Interviewer: Which surface of dihydroneopterin triphosphate diphosphatase, from Pseudomonadota, does this 88-residue minibinder cover?

The target sequence is MPELHANTARLHTLFKRPESVLVVVYTVDLDVLLLCRREPAGFWQSVTGSLESGERPGAAARRELLEETGIDAEVTDHSTSRSFPIRSIWRKRYAPGVTDNLEHEFSVQLPQRCSVRLNPSEHAQYCWLPMVEAIARVSSHTNRAALQSILKAEG

The starting binder is VSDDPNSPDGKRRERQAIGRRRAAIALAFVVAHDPGKADEADDLLRRALADPENRAVNRRVYELAFEVVERHVEREAAARGLSPYDDR

The two are predicted to dock like this:
């Protein structure tokens, strides 16, 4: 059905992919980089972003890391994904019937804290916090789960 | 050469320094948020400072920190009024 295939292609063009990456940036001392979103205010998170059309999760992880922080590094694939419900205010950005986003977990371990070049259209500020404080500070439960998993593996 | 950081001795000293810092930070968080665990935290800190690569000690430090973090997260959610908000 040519019409069906064309409609599918147009839906992918018009709508955001319900698939994203999370990249935990941390140091050998278990300092964690957190970014504060411009919207909503007070939302602290690791590096995150949706996959682009045709993009694999690992490529998205590296791209988002560079775009949001200026860090150009190899990412570690944790082979873990978690689903979370898409906030109701954002659901119109996705195709009808899409209610959940699948998030793939990655990390990068640095030898020490570094300065970060933020993308100011996305994040207002950043900080480095000890892992235990970062677990308490992050706004998202999947982000918290990723930090807890890393802490458990490092201990 | 006495202080080559890439020598076996230098790498060992670095691992030990990392271990001491990690334990101190985690246990400080534990005591700050659950003073009733102060005696255990003090014992674990003393042991971790003496032997920062001891796996059993390090495991207990992080188990204790997990317990305290989970209670802290629950308290913070309750203080803000629990709402089932969507992630991201």
């Amino acid at each position: 059905m040519p019409e069906l295939h064309a409609n599918t292609a147009r839906l992918h063009t018009l709508f955001k992919r319900p698939e994203s990456v999370l990249v935990v940036v941390y140091t050998v001392d278990l300092d964690v980089l957190l970014l504060c979103r411009r919207e909503p205010a007070g939302f602290w998170q690791s590096v995150t972003g949706s996959l682009e059309s045709g993009e694999r999760p690992g490529a998205a992880a590296r791209r988002e890391l560079l775009e949001e922080t200026g860090i150009d590094a190899e990412v570690t694939d944790h082979s873990t994904s978690r689903s979370f419900p898409i906030r109701s205010i954002w659901r119109k950005r996705y195709a009808p019937g899409v209610t959940d986003n699948l998030e793939h977990e990655f990390s990068v371990q640095l030898p020490q804290r570094c300065s970060v070049r933020l993308n100011p259209s996305e994040h207002a500020q950043y900080c480095w916090l000890p892992m235990v404080e970062a677990i308490a500070r992050v706004s998202s439960h999947t982000n918290r789960a990723a930090l807890q998993s890393i802490l458990k593996a490092e201990g | 050469v006495s202080d080559d950081p890439n020598s076996p001795d230098g790498k060992r000293r670095e691992r030990q320094a990392i271990g001491r810092r990690r334990a101190a930070i985690a246990l400080a968080f534990v005591v700050a948020h659950d003073p009733g665990k102060a005696d255990e935290a003090d014992d674990l800190l003393r042991r971790a400072l003496a032997d920062p690569e001891n796996r059993a000690v390090n495991r207990r430090v992080y188990e204790l920190a997990f317990e305290v973090v989970e209670r802290h997260v629950e308290r913070e959610a309750a203080a803000r009024g629990l709402s089932p908000y969507d992630d991201r």

Designer: A patch of helices with neighboring strands and loops, which the binder meets with helices 1 and 3 and its tail. All structures and outcomes here are computed, not measured in a lab. Each variant is compared with the template, the best design so far.

Interviewer: Binder Ala65, in helix 3, grazes target Val132. Is binding lower or higher after Ala65Lys?

Designer: Much lower, as predicted, and no reliable pose emerges. There is probably no room for a long, charged side chain.

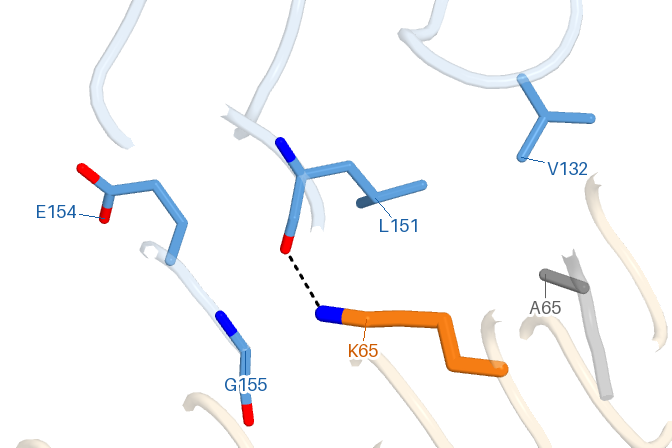
Ala65Lys, with the old side chain gray, the new one orange, and target Val132, Leu151 and Glu154 blue. Here and below, any dashes link polar atoms that lie close in one sampled model; the description keeps to bonds found in a majority of the models.

Interviewer: In the binder's tail, Tyr85 has no steady partner and Asp86 brushes target Arg87. Does Tyr85Arg + Asp86Glu weaken or strengthen the association?

Designer: Neither, in the prediction. Arg85 skims target Pro85 and His141, and Glu86 target Arg87 and Ser139, perhaps too lightly to matter.

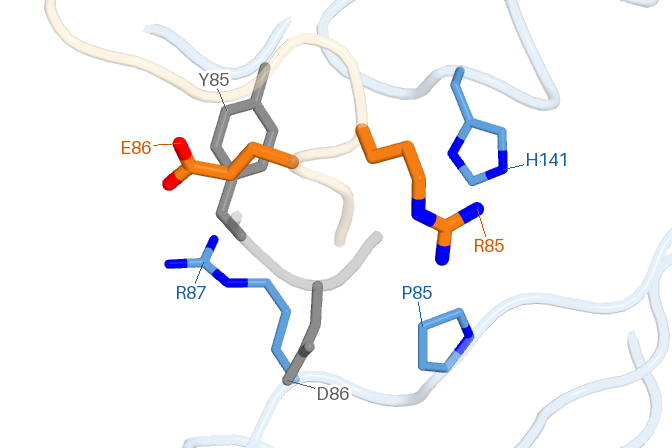
Tyr85Arg + Asp86Glu near target Pro85, Arg87 and His141, with the old binder overlaid on the new pose.

Interviewer: Binder Val69, in helix 3, rests against target Val132 and Ile135, while Asp86 grazes target Arg87. What does Val69Tyr + Asp86Trp do to affinity?

Designer: It sharply lowers predicted affinity, leaving no dependable pose. Either bulky ring could be crowding the interface.

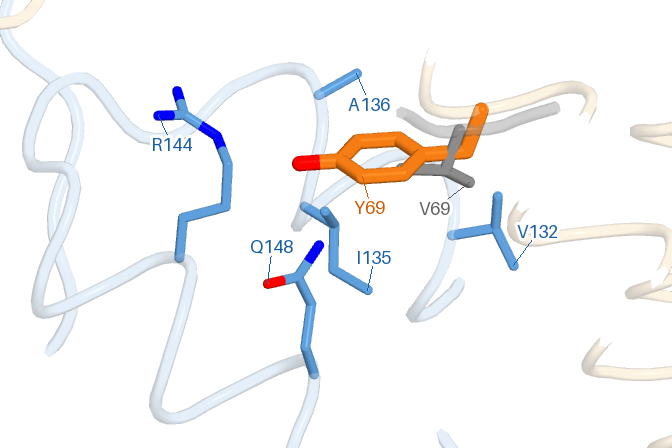
Val69Tyr beside target Val132, Ile135 and Ala136.

Interviewer: Does the binder bind better with Val69Met alone, at that same hydrophobic spot?

Designer: No, modelled binding is worse and the placement uncertain. Methionine is also hydrophobic, so the site probably prefers valine's compact shape.

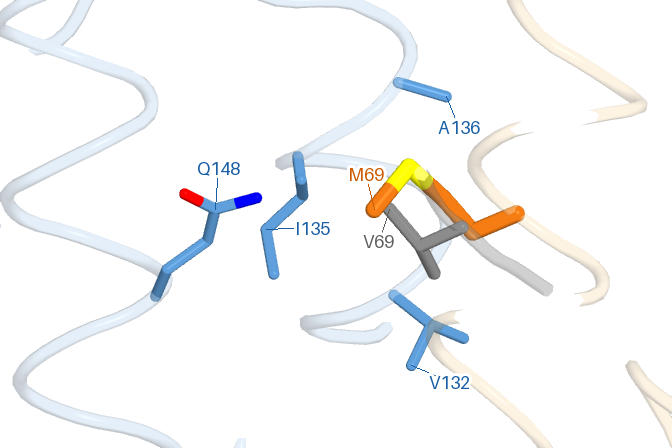
Val69Met beside target Val132, Ile135 and Ala136.

Interviewer: Binder Phe29, in helix 1, lies against target Val132 and Glu133. Is Phe29Tyr worth it?

Designer: Not for binding; no difference is expected. The ring keeps both partners, and the hydroxyl apparently adds little.

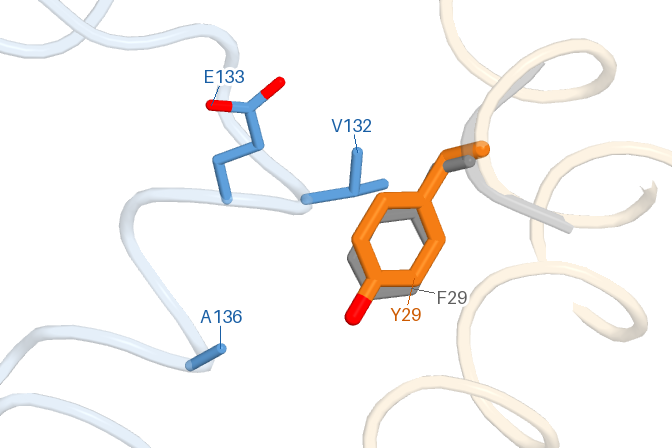
Phe29Tyr with target Val132, Glu133 and Ala136.

Interviewer: Binder Tyr62, in helix 3, leans on target Leu30, Leu151 and Gly155. Is binding lower or higher after Tyr62Thr?

Designer: Predicted binding is higher, so this becomes the template. Threonine only brushes target Leu151, Lys152 and Gly155, so contacts don't explain the gain. Less bulk may let the helix settle.

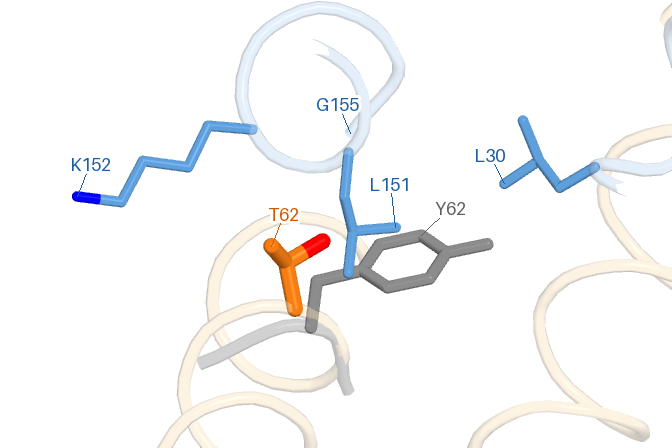
Tyr62Thr with target Leu30, Leu151, Lys152 and Gly155.

Interviewer: Binder Arg22, in helix 1, hydrogen-bonds to target Val28's backbone, touches Asp29 and Leu30, and salt-bridges Glu154. The tail's Arg88 meets target Phe43, Phe84 and Ser140 and pairs with Glu103. Does Arg22Pro + Arg88Ala weaken or strengthen the association?

Designer: It greatly weakens the modelled association, with no trustworthy pose. Both salt bridges become impossible and proline may distort the helix, but I can't separate those effects.

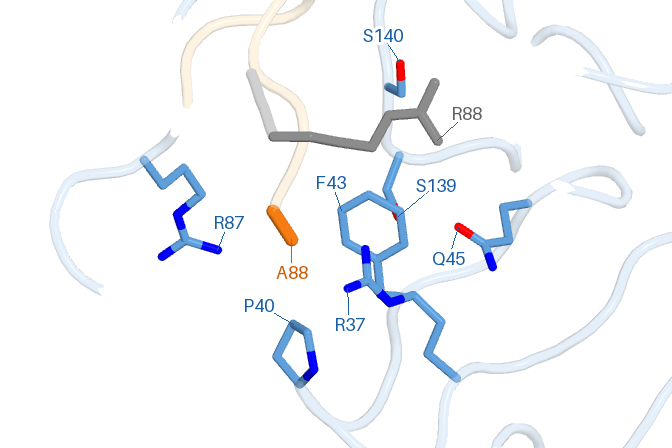
Arg88Ala near target Phe43, Arg87 and Ser140, with the variant overlaid on the template's pose.

Interviewer: Back at binder Phe29, against target Val132 and Glu133, what does Phe29Ile do to affinity?

Designer: It lowers computed affinity, and the pose becomes doubtful. Since tyrosine is tolerated, a flat aromatic ring seems to matter.

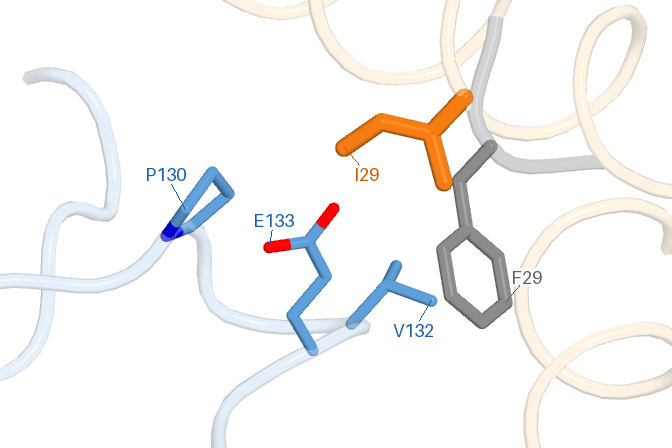
Phe29Ile with target Pro130, Val132 and Glu133.

Interviewer: Binder Phe66, in helix 3, presses against target Gln148, Leu151 and Lys152. Is binding better with Phe66Leu?

Designer: Yes, far better in the prediction, and it joins Tyr62Thr in the template. Leucine keeps target Gln148 and Leu151. Elsewhere, binder Tyr85 gains target His141, while binder Val69 loses target Val132. A smaller hydrophobic residue may seat the helix more comfortably.

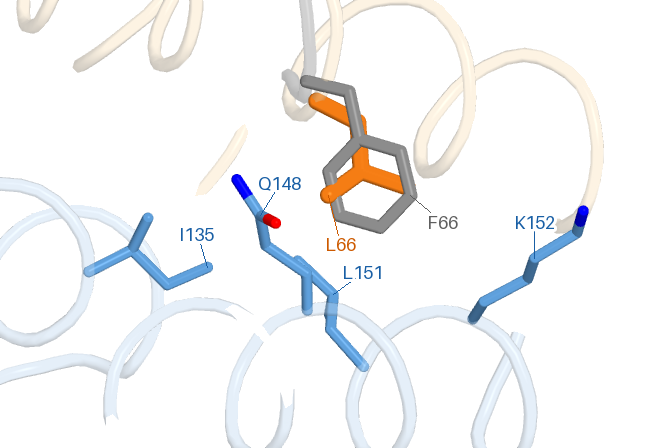
Phe66Leu with target Gln148, Leu151 and Lys152.

Interviewer: The tail's Asp87 just reaches target Arg87. Is Asp87Met worth making?

Designer: Not for binding, which is expected to hold steady. Methionine lies along that arginine, perhaps trading charge attraction for packing.

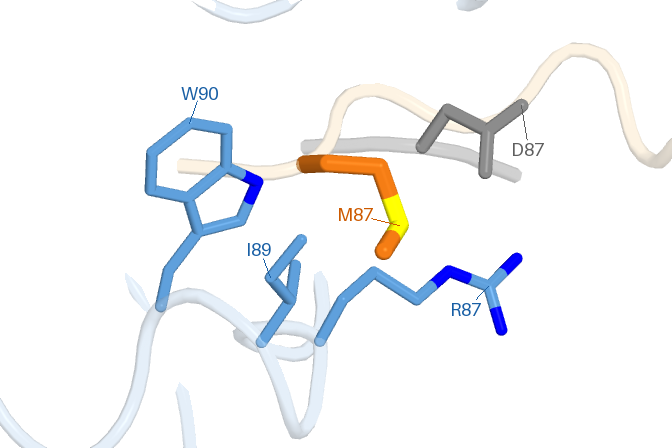
Asp87Met near target Arg87, Ile89 and Trp90, with the old binder overlaid on the new pose.

Interviewer: Binder Arg21, in helix 1, forms a salt bridge with target Asp29. Is binding lower or higher after Arg21Glu?

Designer: Lower, by the prediction. Glutamate still touches Asp29, but the bridge is gone and the like charges probably repel. Binder Arg88 gains contact with target Phe43, apparently without compensating.

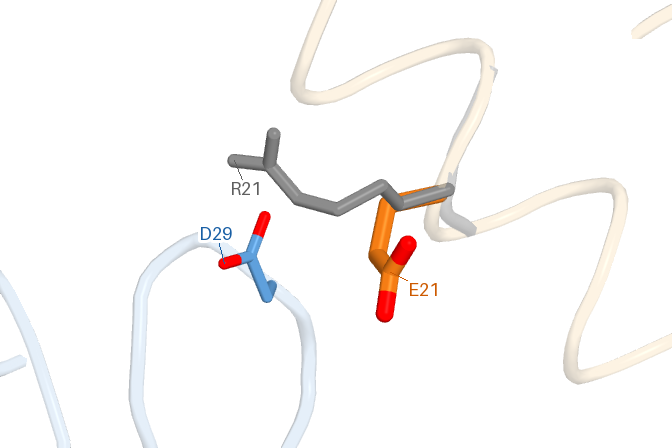
Arg21Glu beside target Asp29.

Interviewer: Binder Arg21 has that bridge, and Val73, in helix 3, sits against target Ala136 and Arg144. Does Arg21Ser + Val73Leu weaken or strengthen the association?

Designer: It weakens the predicted association. Serine hardly reaches target Asp29 and leucine keeps only Arg144, though binder Val69 regains target Val132. Either the missing bridge or the altered packing could be responsible.

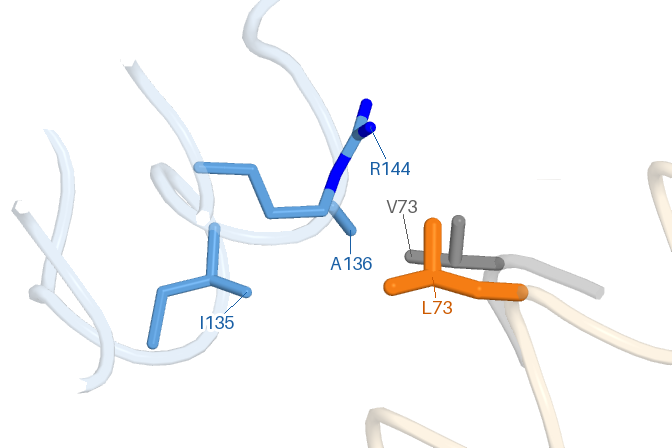
Val73Leu with target Ile135, Ala136 and Arg144.

Interviewer: In binder helix 1, Ile18 touches target Val28, and Phe29 covers target Val132 and Glu133. What does Ile18Arg + Phe29Tyr do to affinity?

Designer: It lowers modelled affinity, although those contacts persist and binder Glu70 gains a hydrogen bond to target Gln148. Phe29Tyr alone is neutral on an earlier template, so I suspect arginine suits the hydrophobic valine poorly.

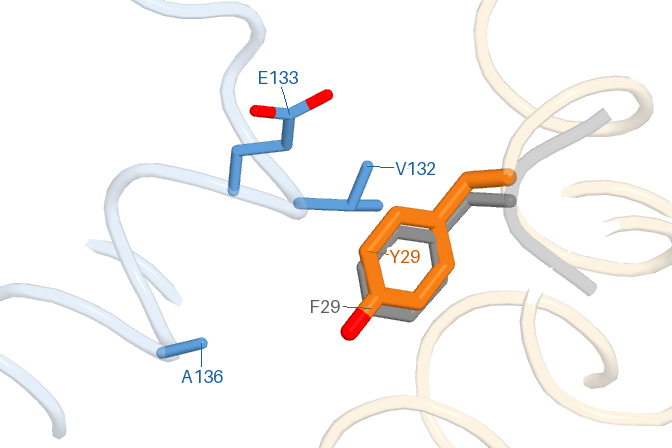
Phe29Tyr beside target Val132, Glu133 and Ala136.

Interviewer: Binder Ile25, in helix 1, rests on target Pro130, and Glu70, in helix 3, grazes target Gln148. Is binding better with Ile25Thr + Glu70Thr?

Designer: Yes, predicted binding improves, and both enter the template. Thr25 keeps target Pro130, Thr70 hydrogen-bonds to target Gln148, and binder Asp87 gains target Ser140. The hydrogen bond may help, but neither change appears alone.

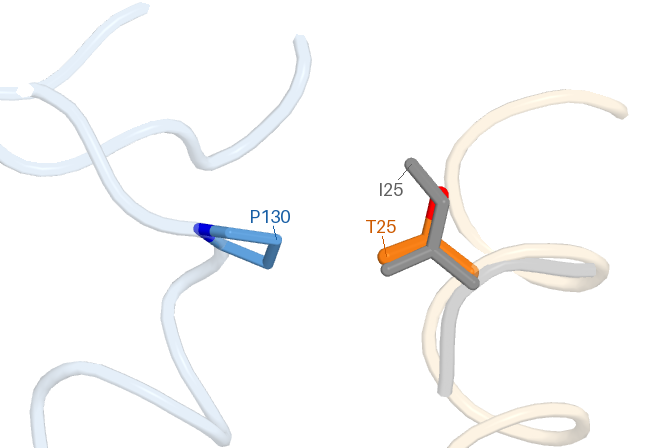
Ile25Thr beside target Pro130.

Interviewer: Binder Phe29 still covers target Val132 and Glu133, and the tail's Pro84 skims target His141 and Arg144. Is Phe29Tyr + Pro84Asp worth it?

Designer: Not for binding; the prediction is about the same. Tyrosine keeps both partners, Asp84 has no lasting contact, and binder Asp87 loses target Ser140. The proline's light contacts seem dispensable.

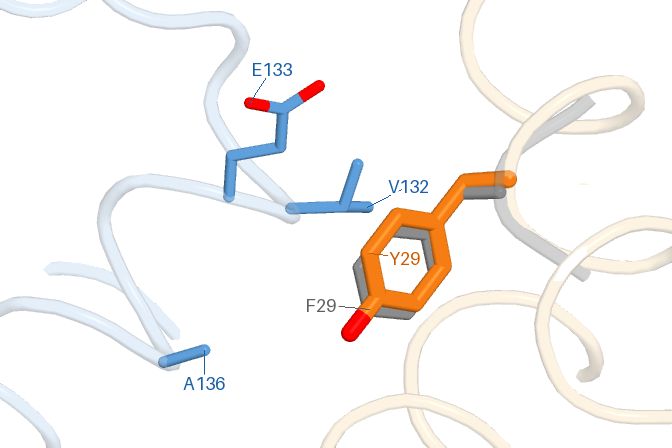
Phe29Tyr near target Val132, Glu133 and Ala136.

Interviewer: Binder Leu66 now meets target Gln148, Leu151 and Lys152, while Tyr85 holds target His141 through packing and a backbone hydrogen bond. Is binding lower or higher after Leu66Lys + Tyr85Trp?

Designer: Computed binding is lower, and the pose shifts. Lysine keeps target Leu151 and Lys152, while tryptophan finds no steady partner. A positive charge beside target Lys152, a loosened tail, or both could explain it.

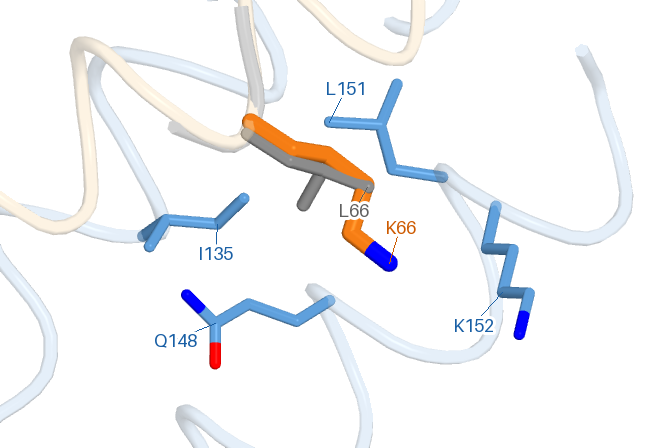
Leu66Lys with target Gln148, Leu151 and Lys152.

Interviewer: Which design ranks highest overall?

Designer: The one carrying Ile25Thr + Tyr62Thr + Phe66Leu + Glu70Thr. It is predicted to bind far better than the start, with a confidently modelled interface.

Its sequence is VSDDPNSPDGKRRERQAIGRRRAATALAFVVAHDPGKADEADDLLRRALADPENRAVNRRVTELALEVVTRHVEREAAARGLSPYDDR

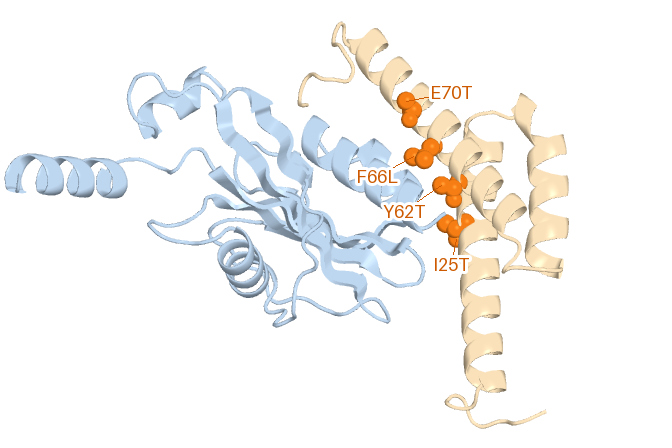
The final complex, with the target pale blue, the binder pale orange, and side chains that differ from the start as orange spheres.

Interviewer: So what does this target want from a binder?

Designer: On binder helix 1, the predictions favor hydrophobic Ile18 against target Val28, arginines at 21 and 22 for target Asp29 and Glu154, and an aromatic ring at 29 over target Val132 and Glu133.

On helix 3 they favor modest sizes: Thr62 and Leu66 against target Leu151, small Ala65, and valines at 69 and 73 around target Ala136. Threonines at 25 and 70, facing target Pro130 and Gln148, are favored as a pair. In the tail, Tyr85 and Asp87 engage target His141 and Ser140, though several tail changes are tolerated.

The predictions argue against lysine at binder position 65, extra bulk at 69, a negative charge at 21, and losing the ring at 29. Proline at 22, alanine at 88 and lysine at 66 are also suspect, though each appears only alongside another change.